This target is the protein component of bacterial ribonuclease P, a small, strongly basic protein that works alongside an RNA to mature the 5' ends of tRNAs. The binder is a 114-residue nanobody. Its residues are numbered straight along the chain shown, not by an antibody scheme.

Target sequence: MKNSITNKDFKKVLFSSKSLHVRDLLFYYDNQQSSSGISFIVSRKCGKAVLRNKFKRRCRSLYQKLYKNHSIKSAIIVKPLEPLDNNYSWNELSRSFELFYSKLSA

Starting binder: QVQLVESGGGLVQAGGSLRLSCAASGSTSSIDAMGWYRQAPGKQRELVAAITSSGLLDYADSVKGRFTLSRDNAKNTVYLQMNSLKPEDTAVYYCNVRLYGRYWGQGTQVTVSS

Folding the sequences together gives this model.
């Protein structure tokens, strides 16, 4: 199972695709990919490695759920817009992904 | 917000060189990509060269081997070294910064005469 996109797809998503600002996340995305995946722009300024890795792990899980439930191929890049901390709940992250997906389908 | 200052355009003979510069200021810590686009009269604006904050580079096929994009991370400045210029390279060149949306410079004219 692949949860990340290639460098080619990363550049394509970042240089020529759309973006959506959903709460404290920015999503870059491209609906036209024959393959899909999730990648991240999470700098050290966002938090310690343990927090960044936890964020990425949770996002990959939510991406996998959305992929299964909606059957939409989309390569995405997720960028947190605020520092990561332990106060950012799973429920809030899940809600952000659901909102992103609903706006993407519009 | 981000402000872009472009420089380096002008008139040059075919086979010559120019170096474009684009400095970003303001809220630059969130910049995800910087680069150059160009638009010739009657044509759509097209990517010329761009670099991600992680250093991934992309070039239009028409400029590969002739143009080199580089970045000074400390100054949030990208440079486009344009060598072996052709009349077909004549266009307005726009600096572009990818942040939440896209920020564009005012454009700088590059004219390549035969």
């Amino acid at each position: 199972m692949k949860n990340s996109i290639t460098n080619k797809d990363f550049k394509k998503v970042l240089f020529s695709s759309k973006s959506l600002h959903v709460r404290d996340l920015l999503f870059y995305y491209d609906n036209q990919q024959s393959s899909s995946g999730i990648s991240f722009i999470v700098s050290r300024k966002c938090g310690k490695a343990v927090l960044r890795n936890k964020f990425k792990r949770r996002c990959r899980s939510l991406y996998q759920k959305l992929y299964k439930n909606h059957s939409i191929k989309s390569a995405i890049i997720v960028k947190p817009l605020e520092p990561l901390d332990n106060n950012y709940s799973w429920n809030e992250l899940s809600r952000s992904f659901e909102l992103f997906y609903s706006k993407l389908s519009a | 917000q981000v402000q872009l200052v472009e420089s380096g355009g002008g008139l040059v003979q075919a086979g010559g060189s120019l170096r474009l510069s684009c400095a970003a200021s303001g809220s630059t810590s969130s910049i995800d990509a910087m680069g150059w686009y160009r638009q010739a009269p009657g044509k759509q604006r097209e990517l010329v060269a761009a670099i991600t904050s992680s250093g991934l580079l992309d070039y239009a096929d028409s400029v590969k081997g002739r143009f080199t994009l580089s970045r000074d991370n400390a100054k949030n400045t990208v440079y486009l070294q344009m060598n072996s210029l052709k009349p077909e390279d004549t266009a307005v060149y726009y600096c572009n910064v990818r942040l939440y949306g896209r920020y564009w410079g005012q454009g700088t004219q590059v004219t390549v005469s035969s």

The site is a mixed one. A helix supplies Phe10, Lys11, Leu14 and Phe15; strands supply Ser19, His21, Leu26, Tyr28 and Lys79; loops add Ser17, Gln32, Ile41 and Leu81. So there is a greasy helix face, a stretch with two serines, and a lysine near a tyrosine. Every gain, loss or tie below is a computed estimate, and the structures are models too; nothing here was measured. Each step is compared with the parent, meaning the best design so far, and swaps are carried forward only when they beat it.

Step 1 makes two swaps in the binder, Leu57 to Ile in CDR2 and Gly101 to Arg in CDR3. Together they are predicted to render the binder more potent at binding the target, so this design becomes the parent. The starting binder has no pose the model trusts, so there are no old contacts to compare. In the new model, Ile57 makes a backbone hydrogen bond to the target's Lys11, while Arg101 only grazes the target's Ser19. That backbone bond doesn't depend directly on the side chain, so the contacts don't say which swap matters.

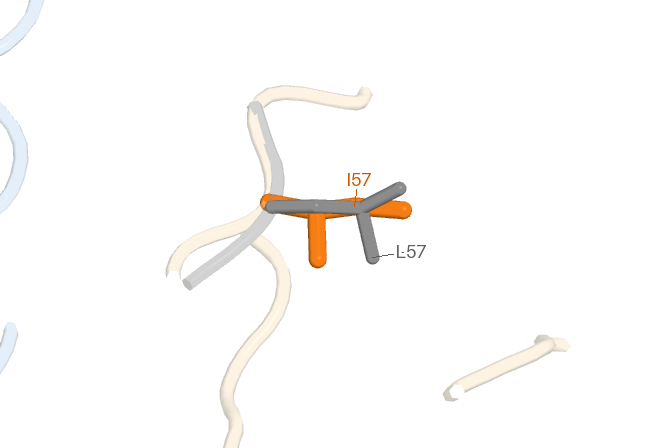
Close-up of the binder's Leu57 to Ile swap, with the old side chain in gray and the new one in orange; no target residue (these would be blue) is close enough to be drawn. Dashes in these pictures mark polar contacts in a single prediction; the text counts only contacts that most of the models share.

Step 2 swaps Thr52 to Ser in CDR2 and Arg98 to Leu in CDR3. For this pair, the model expects binding to rise, and the design becomes the parent. Arg98 had a side-chain hydrogen bond to the backbone of the target's Ser17 and packed against Tyr28; Leu98 rests on the target's Leu14 and Tyr28 instead. Position 52 keeps its contact with Phe15 but loses Leu14. Nearby, the binder's Arg102 now hydrogen-bonds to the backbone of Leu14 and Ser17. A likely reason is that a nonpolar leucine suits Leu14 and Tyr28 better than a charged arginine, though the two swaps aren't separated.

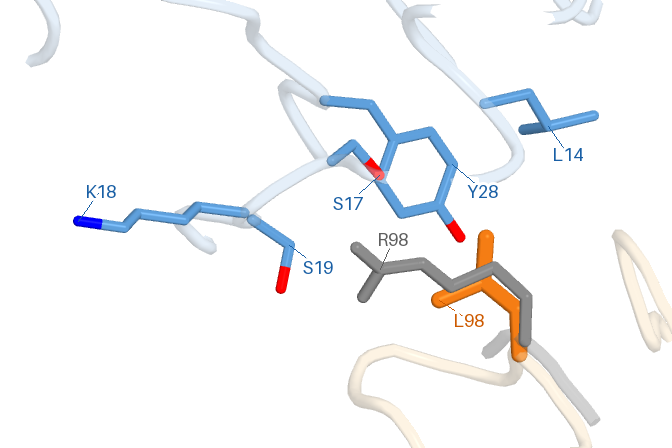
Close-up of the binder's Arg98 to Leu swap, with the target's Leu14, Ser17, Lys18, Ser19 and Tyr28.

Step 3 turns to CDR1, with Ser30 to Asn and Asp32 to Thr. Where these are made, this binder's predicted affinity slips a long way, and the parent stays. In the parent, Ser30 makes a backbone hydrogen bond to the target's Lys79. Asp32 forms a salt bridge with that same lysine, hydrogen-bonds to Tyr28 and packs against Tyr28, Ile41 and Lys79. With the swaps, the model can't place the binder reliably. Threonine has no charge to pair with Lys79, which probably contributes.

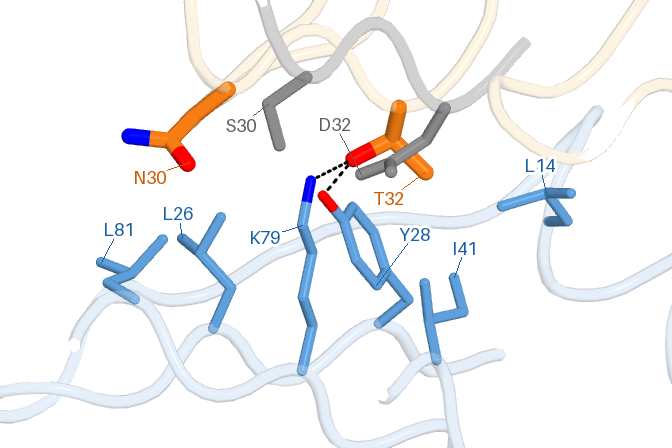
Close-up of the binder's Asp32 to Thr and Ser30 to Asn swaps, with the target's Leu14, Leu26, Tyr28, Ile41, Lys79 and Leu81.

Step 4 revisits the same two positions, with Ser30 to Trp and Asp32 to Tyr. Once they are introduced, the modelled interaction between binder and target weakens drastically, so the parent stays. The contacts at stake are the same: the backbone bond from Ser30 and the Asp32 cluster around Tyr28 and Lys79. Again no trustworthy pose comes back. Tyrosine can hydrogen-bond, but it doesn't carry the negative charge a salt bridge to Lys79 needs, which may be part of the problem.

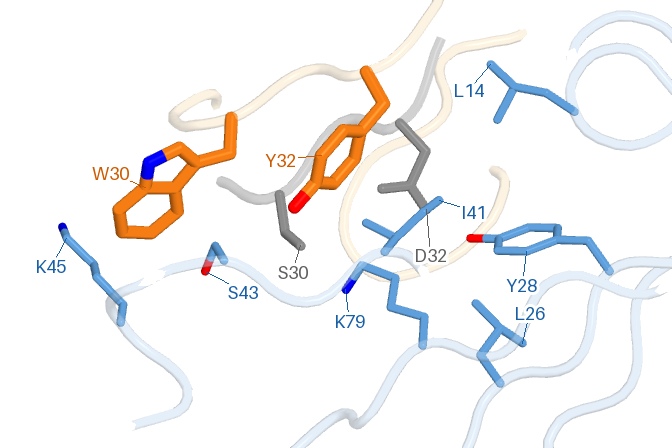
Close-up of the binder's Asp32 to Tyr and Ser30 to Trp swaps, with the target's Leu14, Leu26, Tyr28, Ile41, Ser43, Lys45 and Lys79.

Let's talk about Ala50 to Ile plus Ser52 to Arg, the CDR2 pair in step 5. The prediction is that it hurts binding to the target badly, and the parent stays. Both parent residues are small and sit against the target's Phe15. Their replacements are much bigger, and one is charged; the model loses its confidence in where the binder sits. Crowding around Phe15 is a plausible cause, but the pair can't be split.

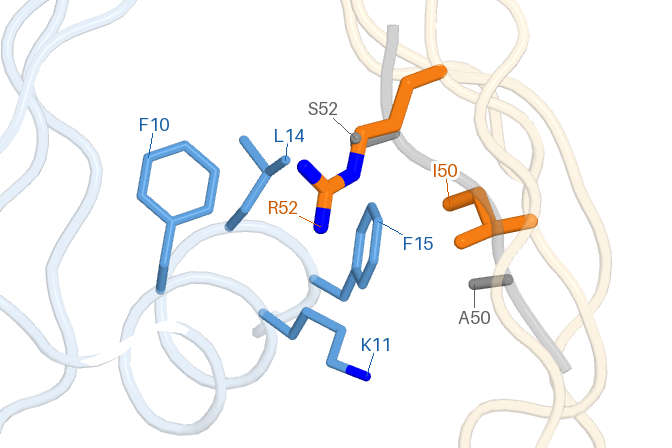
Close-up of the binder's Ser52 to Arg and Ala50 to Ile swaps, with the target's Phe10, Lys11, Leu14 and Phe15.

Step 6 is a single CDR3 swap, Leu98 to Tyr. It is predicted to render the binder far less potent at binding the target, so the parent stays. Leu98 packs on the target's Leu14 and Tyr28, and with tyrosine there the model gives no dependable pose. Since nothing else changed, the drop belongs to this swap. Tyrosine is larger and more polar than leucine, so it may simply fit this spot poorly.

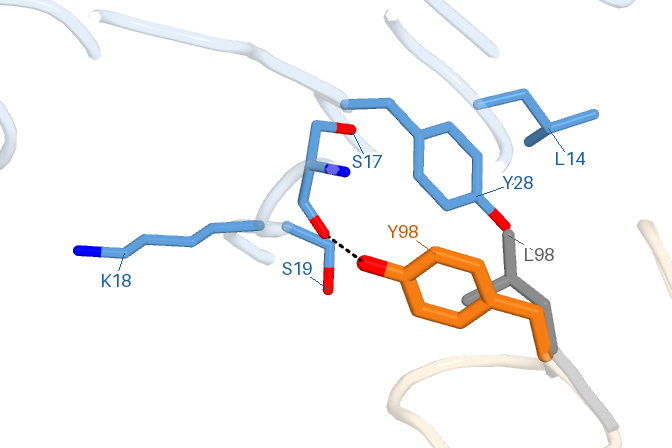
Close-up of the binder's Leu98 to Tyr swap, with the target's Leu14, Ser17, Lys18, Ser19 and Tyr28.

Step 7 swaps Ile57 to Met in CDR2 and Tyr100 to Leu in CDR3. For this pair, the model expects binding to hold roughly level, and the parent stays. Met57 keeps the backbone hydrogen bond to the target's Lys11, and Leu100 keeps a backbone bond to Ser19. What goes is the packing of Tyr100 on the target's Leu81. That contact may be worth little, although a small benefit from Met57 could be hiding its cost.

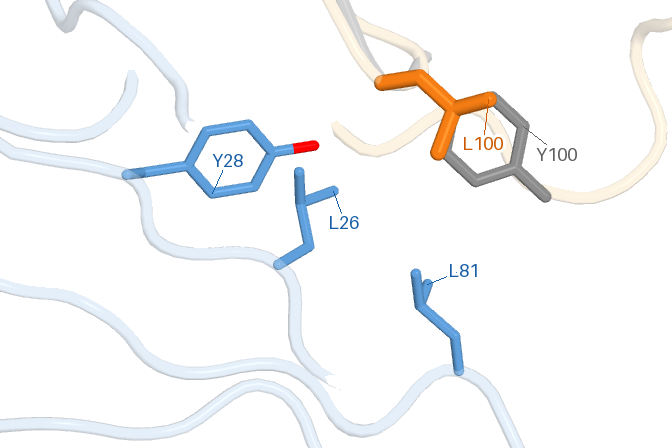
Close-up of the binder's Tyr100 to Leu swap, with the target's Leu26, Tyr28 and Leu81.

Step 8 swaps Ala33 to Trp in CDR1 and Ile51 to Lys in CDR2. Where these are made, this binder's affinity is predicted to plunge, so the parent stays. Ala33 sits against the target's Leu14 and Phe15, while Ile51 makes only slight contact with Phe15. The changed binder has no pose worth trusting. Tryptophan is far bulkier than alanine, so lack of room is a fair guess, but the new lysine could equally be to blame.

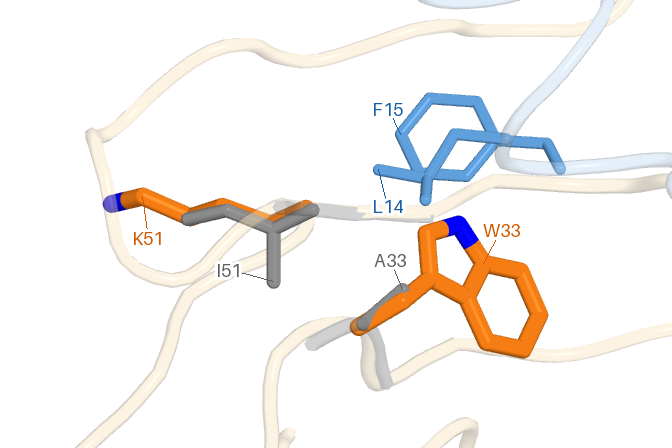
Close-up of the binder's Ala33 to Trp and Ile51 to Lys swaps, the variant laid onto the parent's pose, with the target's Leu14 and Phe15.

Step 9 combines Ala33 to Ser in CDR1 with Leu98 to Tyr in CDR3. Once both are introduced, the interaction is predicted to weaken severely, and the parent stays. In the parent, Ala33 packs on the target's Leu14 and Phe15, and Leu98 on Leu14 and Tyr28. The model settles on no reliable arrangement for the pair. Leu98 to Tyr does comparable damage by itself in step 6, so this result says little about Ser33.

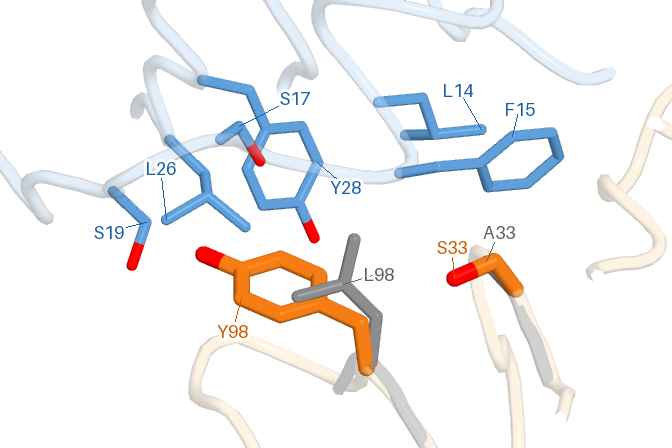
Close-up of the binder's Leu98 to Tyr and Ala33 to Ser swaps, the variant laid onto the parent's pose, with the target's Leu14, Phe15, Ser17, Ser19, Leu26 and Tyr28.

Let's talk about Leu56 to Thr, a lone CDR2 swap and step 10. It is predicted to hurt binding to the target, clearly but not catastrophically, and the parent stays. Leu56 packs on the target's Phe10 and Lys11; Thr56 keeps only Lys11. Over in CDR3, Tyr100 also loses its packing on Leu81. Threonine is smaller and more polar than leucine, so it probably covers the greasy Phe10 less well.

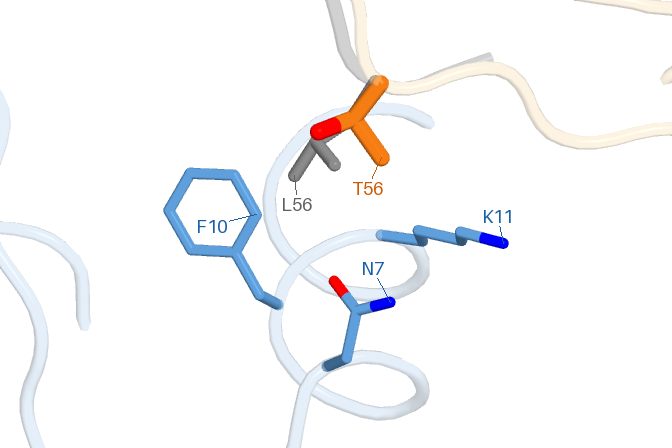
Close-up of the binder's Leu56 to Thr swap, with the target's Asn7, Phe10 and Lys11.

Step 11 is another lone swap, Arg102 to Thr in CDR3. It is predicted to render the binder more potent at binding the target, and it becomes the parent. This one is instructive, because Arg102 looks busy: its side chain hydrogen-bonds to the backbone of the target's Leu14, Phe15 and Ser17 and packs on Phe15. Thr102 trades all that for a hydrogen bond to Ser19. Around it, though, the binder's Tyr37 and Asn96 each gain a hydrogen bond to Ser17, and Leu98 now packs there too, while Tyr100 loses its backbone bond to Ser19. A shorter, uncharged polar side chain may let the neighbors share the serines better.

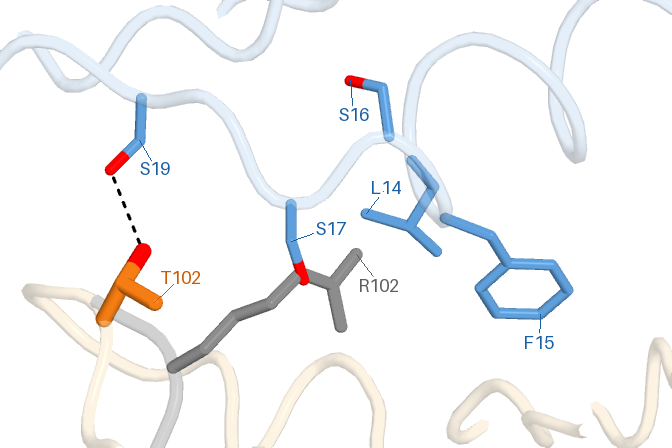
Close-up of the binder's Arg102 to Thr swap, with the target's Leu14, Phe15, Ser16, Ser17 and Ser19.

Step 12 swaps Ile57 to Trp in CDR2 and Tyr100 to Glu in CDR3. For this pair, the model expects binding to rise, so the design becomes the parent. The contacts hardly move: Trp57 keeps the backbone hydrogen bond to the target's Lys11, and Glu100, like Tyr100 before it, only brushes His21, Leu26 and Leu81. They don't explain the gain. A negative charge facing a very basic protein could help in general, but Trp57 may deserve the credit.

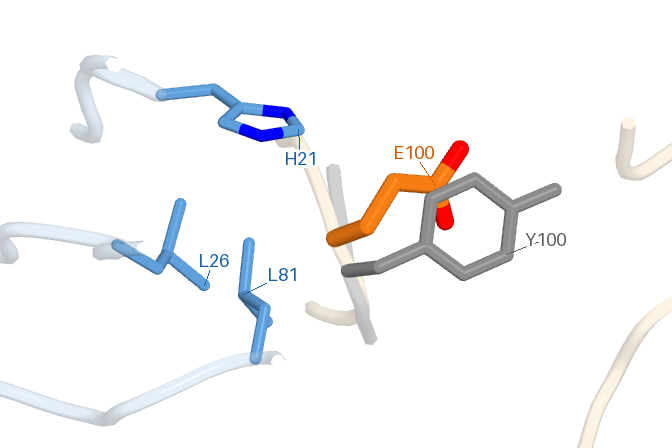
Close-up of the binder's Tyr100 to Glu swap, with the target's His21, Leu26 and Leu81.

Step 13 tests Ser52 to Phe in CDR2, alone. Where it is made, this binder's predicted affinity falls steeply, and the parent stays. Ser52 packs on the target's Phe15. An aromatic partner for an aromatic residue sounds appealing, yet the model no longer finds a convincing pose. Phenylalanine is much larger than serine, and there may be no space for it.

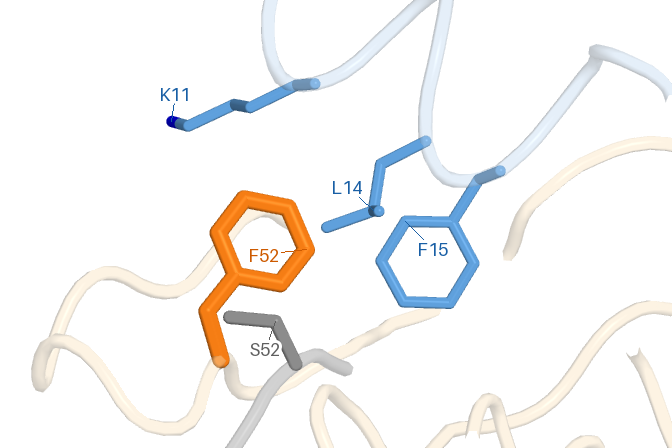
Close-up of the binder's Ser52 to Phe swap, with the target's Lys11, Leu14 and Phe15.

Step 14 pairs Ala33 to Ser in CDR1 with Glu100 to Arg in CDR3. Once they are introduced, the modelled interaction between binder and target weakens greatly, so the parent stays. Oddly, the contacts look fine: Ser33 still packs on the target's Leu14 and Phe15, and Arg100 packs on Leu81, where Glu100 had only light touches. Putting a positive charge against a basic target might be the cost, but neither swap is isolated.

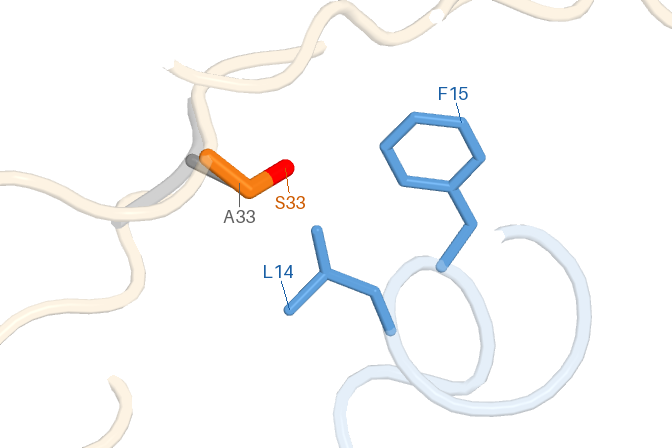
Close-up of the binder's Ala33 to Ser swap, with the target's Leu14 and Phe15.

Let's talk about Ser52 to Val in CDR2 with Thr102 to Ala in CDR3, which is step 15. The pair is predicted to hurt binding to the target, by a clear margin, and the parent stays. Val52 actually gains packing, touching the target's Phe10 and Leu14 as well as Phe15. Thr102, however, had side-chain hydrogen bonds to Ser19 and to the backbone of Ser17, and Ala102 merely skims both serines. Alanine has no hydroxyl to replace those bonds, which likely matters, though Val52 may share the blame.

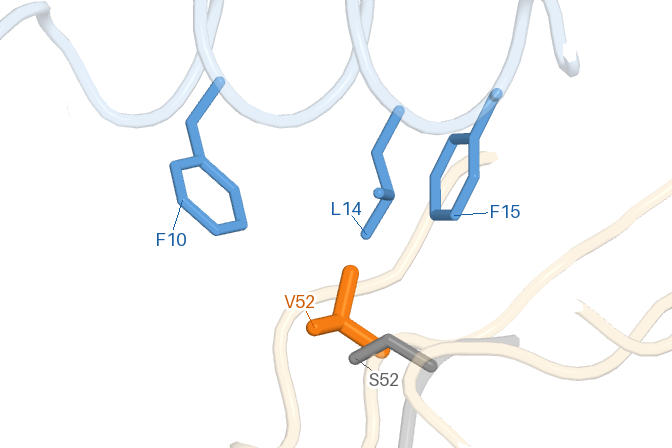
Close-up of the binder's Ser52 to Val swap, with the target's Phe10, Leu14 and Phe15.

Step 16 is Asp58 to Ser in CDR2, alone. It is predicted to render the binder neither noticeably more nor less potent at binding the target, and the parent stays. Asp58 packs on the target's Phe15, and so does Ser58. The aspartate has no modelled salt bridge to lose, which fits the flat result.

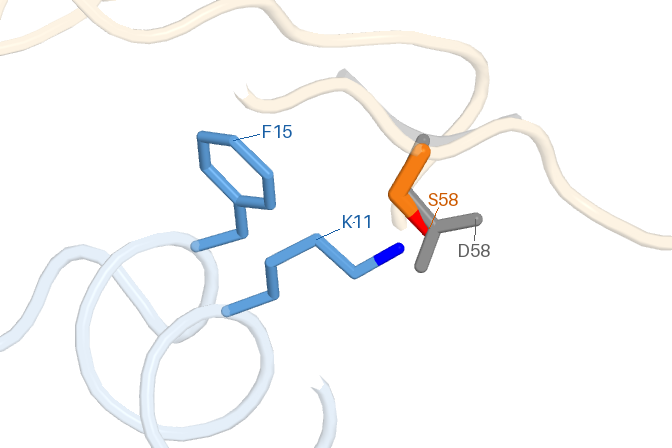
Close-up of the binder's Asp58 to Ser swap, with the target's Lys11 and Phe15.

Step 17 swaps Leu56 to Phe in CDR2 and Glu100 to Leu in CDR3. For this pair, the model expects binding to fall sharply, and the parent stays. Phe56 keeps the target's Phe10 and Lys11 and adds Asn7, while Leu100 has the same faint contacts as Glu100. Nothing in those contacts accounts for the size of the drop.

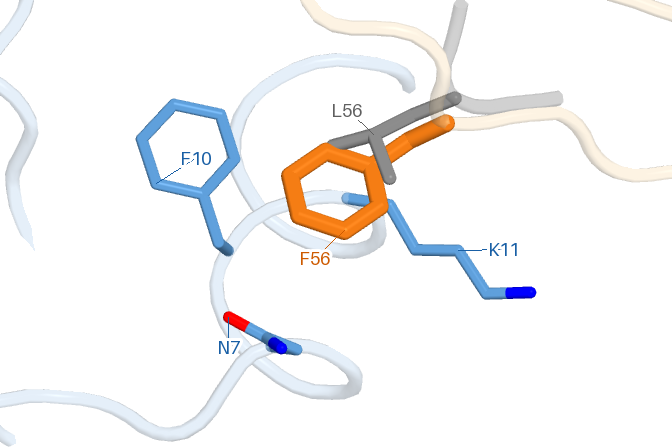
Close-up of the binder's Leu56 to Phe swap, with the target's Asn7, Phe10 and Lys11.

That leaves the design from step 12 as the overall best, predicted to bind far better than the starting binder and with a confidently modelled interface. It differs from the start by Thr52 to Ser, Leu57 to Trp, Arg98 to Leu, Tyr100 to Glu, Gly101 to Arg and Arg102 to Thr.

Final binder: QVQLVESGGGLVQAGGSLRLSCAASGSTSSIDAMGWYRQAPGKQRELVAAISSSGLWDYADSVKGRFTLSRDNAKNTVYLQMNSLKPEDTAVYYCNVLLERTYWGQGTQVTVSS

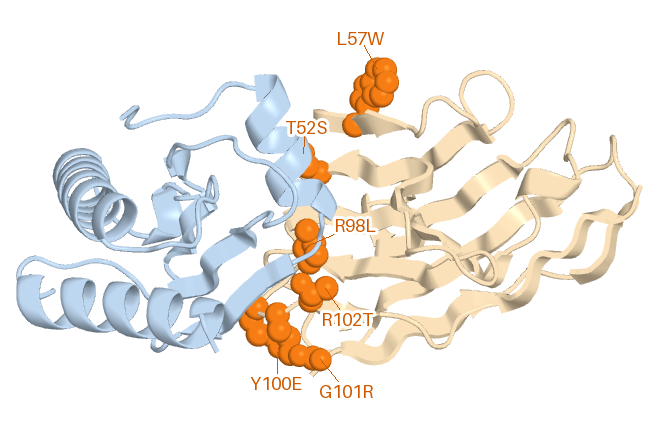
The whole final complex, with the target in pale blue, the binder in pale orange, and the side chains that differ from the start as orange spheres.

So what does this target want from a binder, as far as the predictions go? In CDR1, they favor keeping Asp32, whose negative charge pairs with the target's Lys79, together with Ser30; both attempts there changed the two at once, so their shares are unknown. Against Phe15, they favor small residues: Ala33, Ala50 and Ser52. The case is firmest at 52, where Phe fails alone; the larger residues at 33 and 50 were only tried alongside other swaps. Position 56 favors leucine over threonine to cover Phe10, and Phe56 is unproven because it came with a change at 100.

In CDR3, leucine at 98 suits Leu14 and Tyr28, and tyrosine there is best avoided. Threonine at 102 suits the serines at 17 and 19 better than arginine does, and losing its hydroxyl looks risky. Glutamate at 100 sits in the best design, and both later replacements came with large predicted drops, but always with a second swap. Position 57 tolerates several side chains while its backbone holds Lys11, and position 58 accepts Asp or Ser equally. The broader lesson is to match size and charge to each spot, and not to assume that more contacts mean better predicted binding.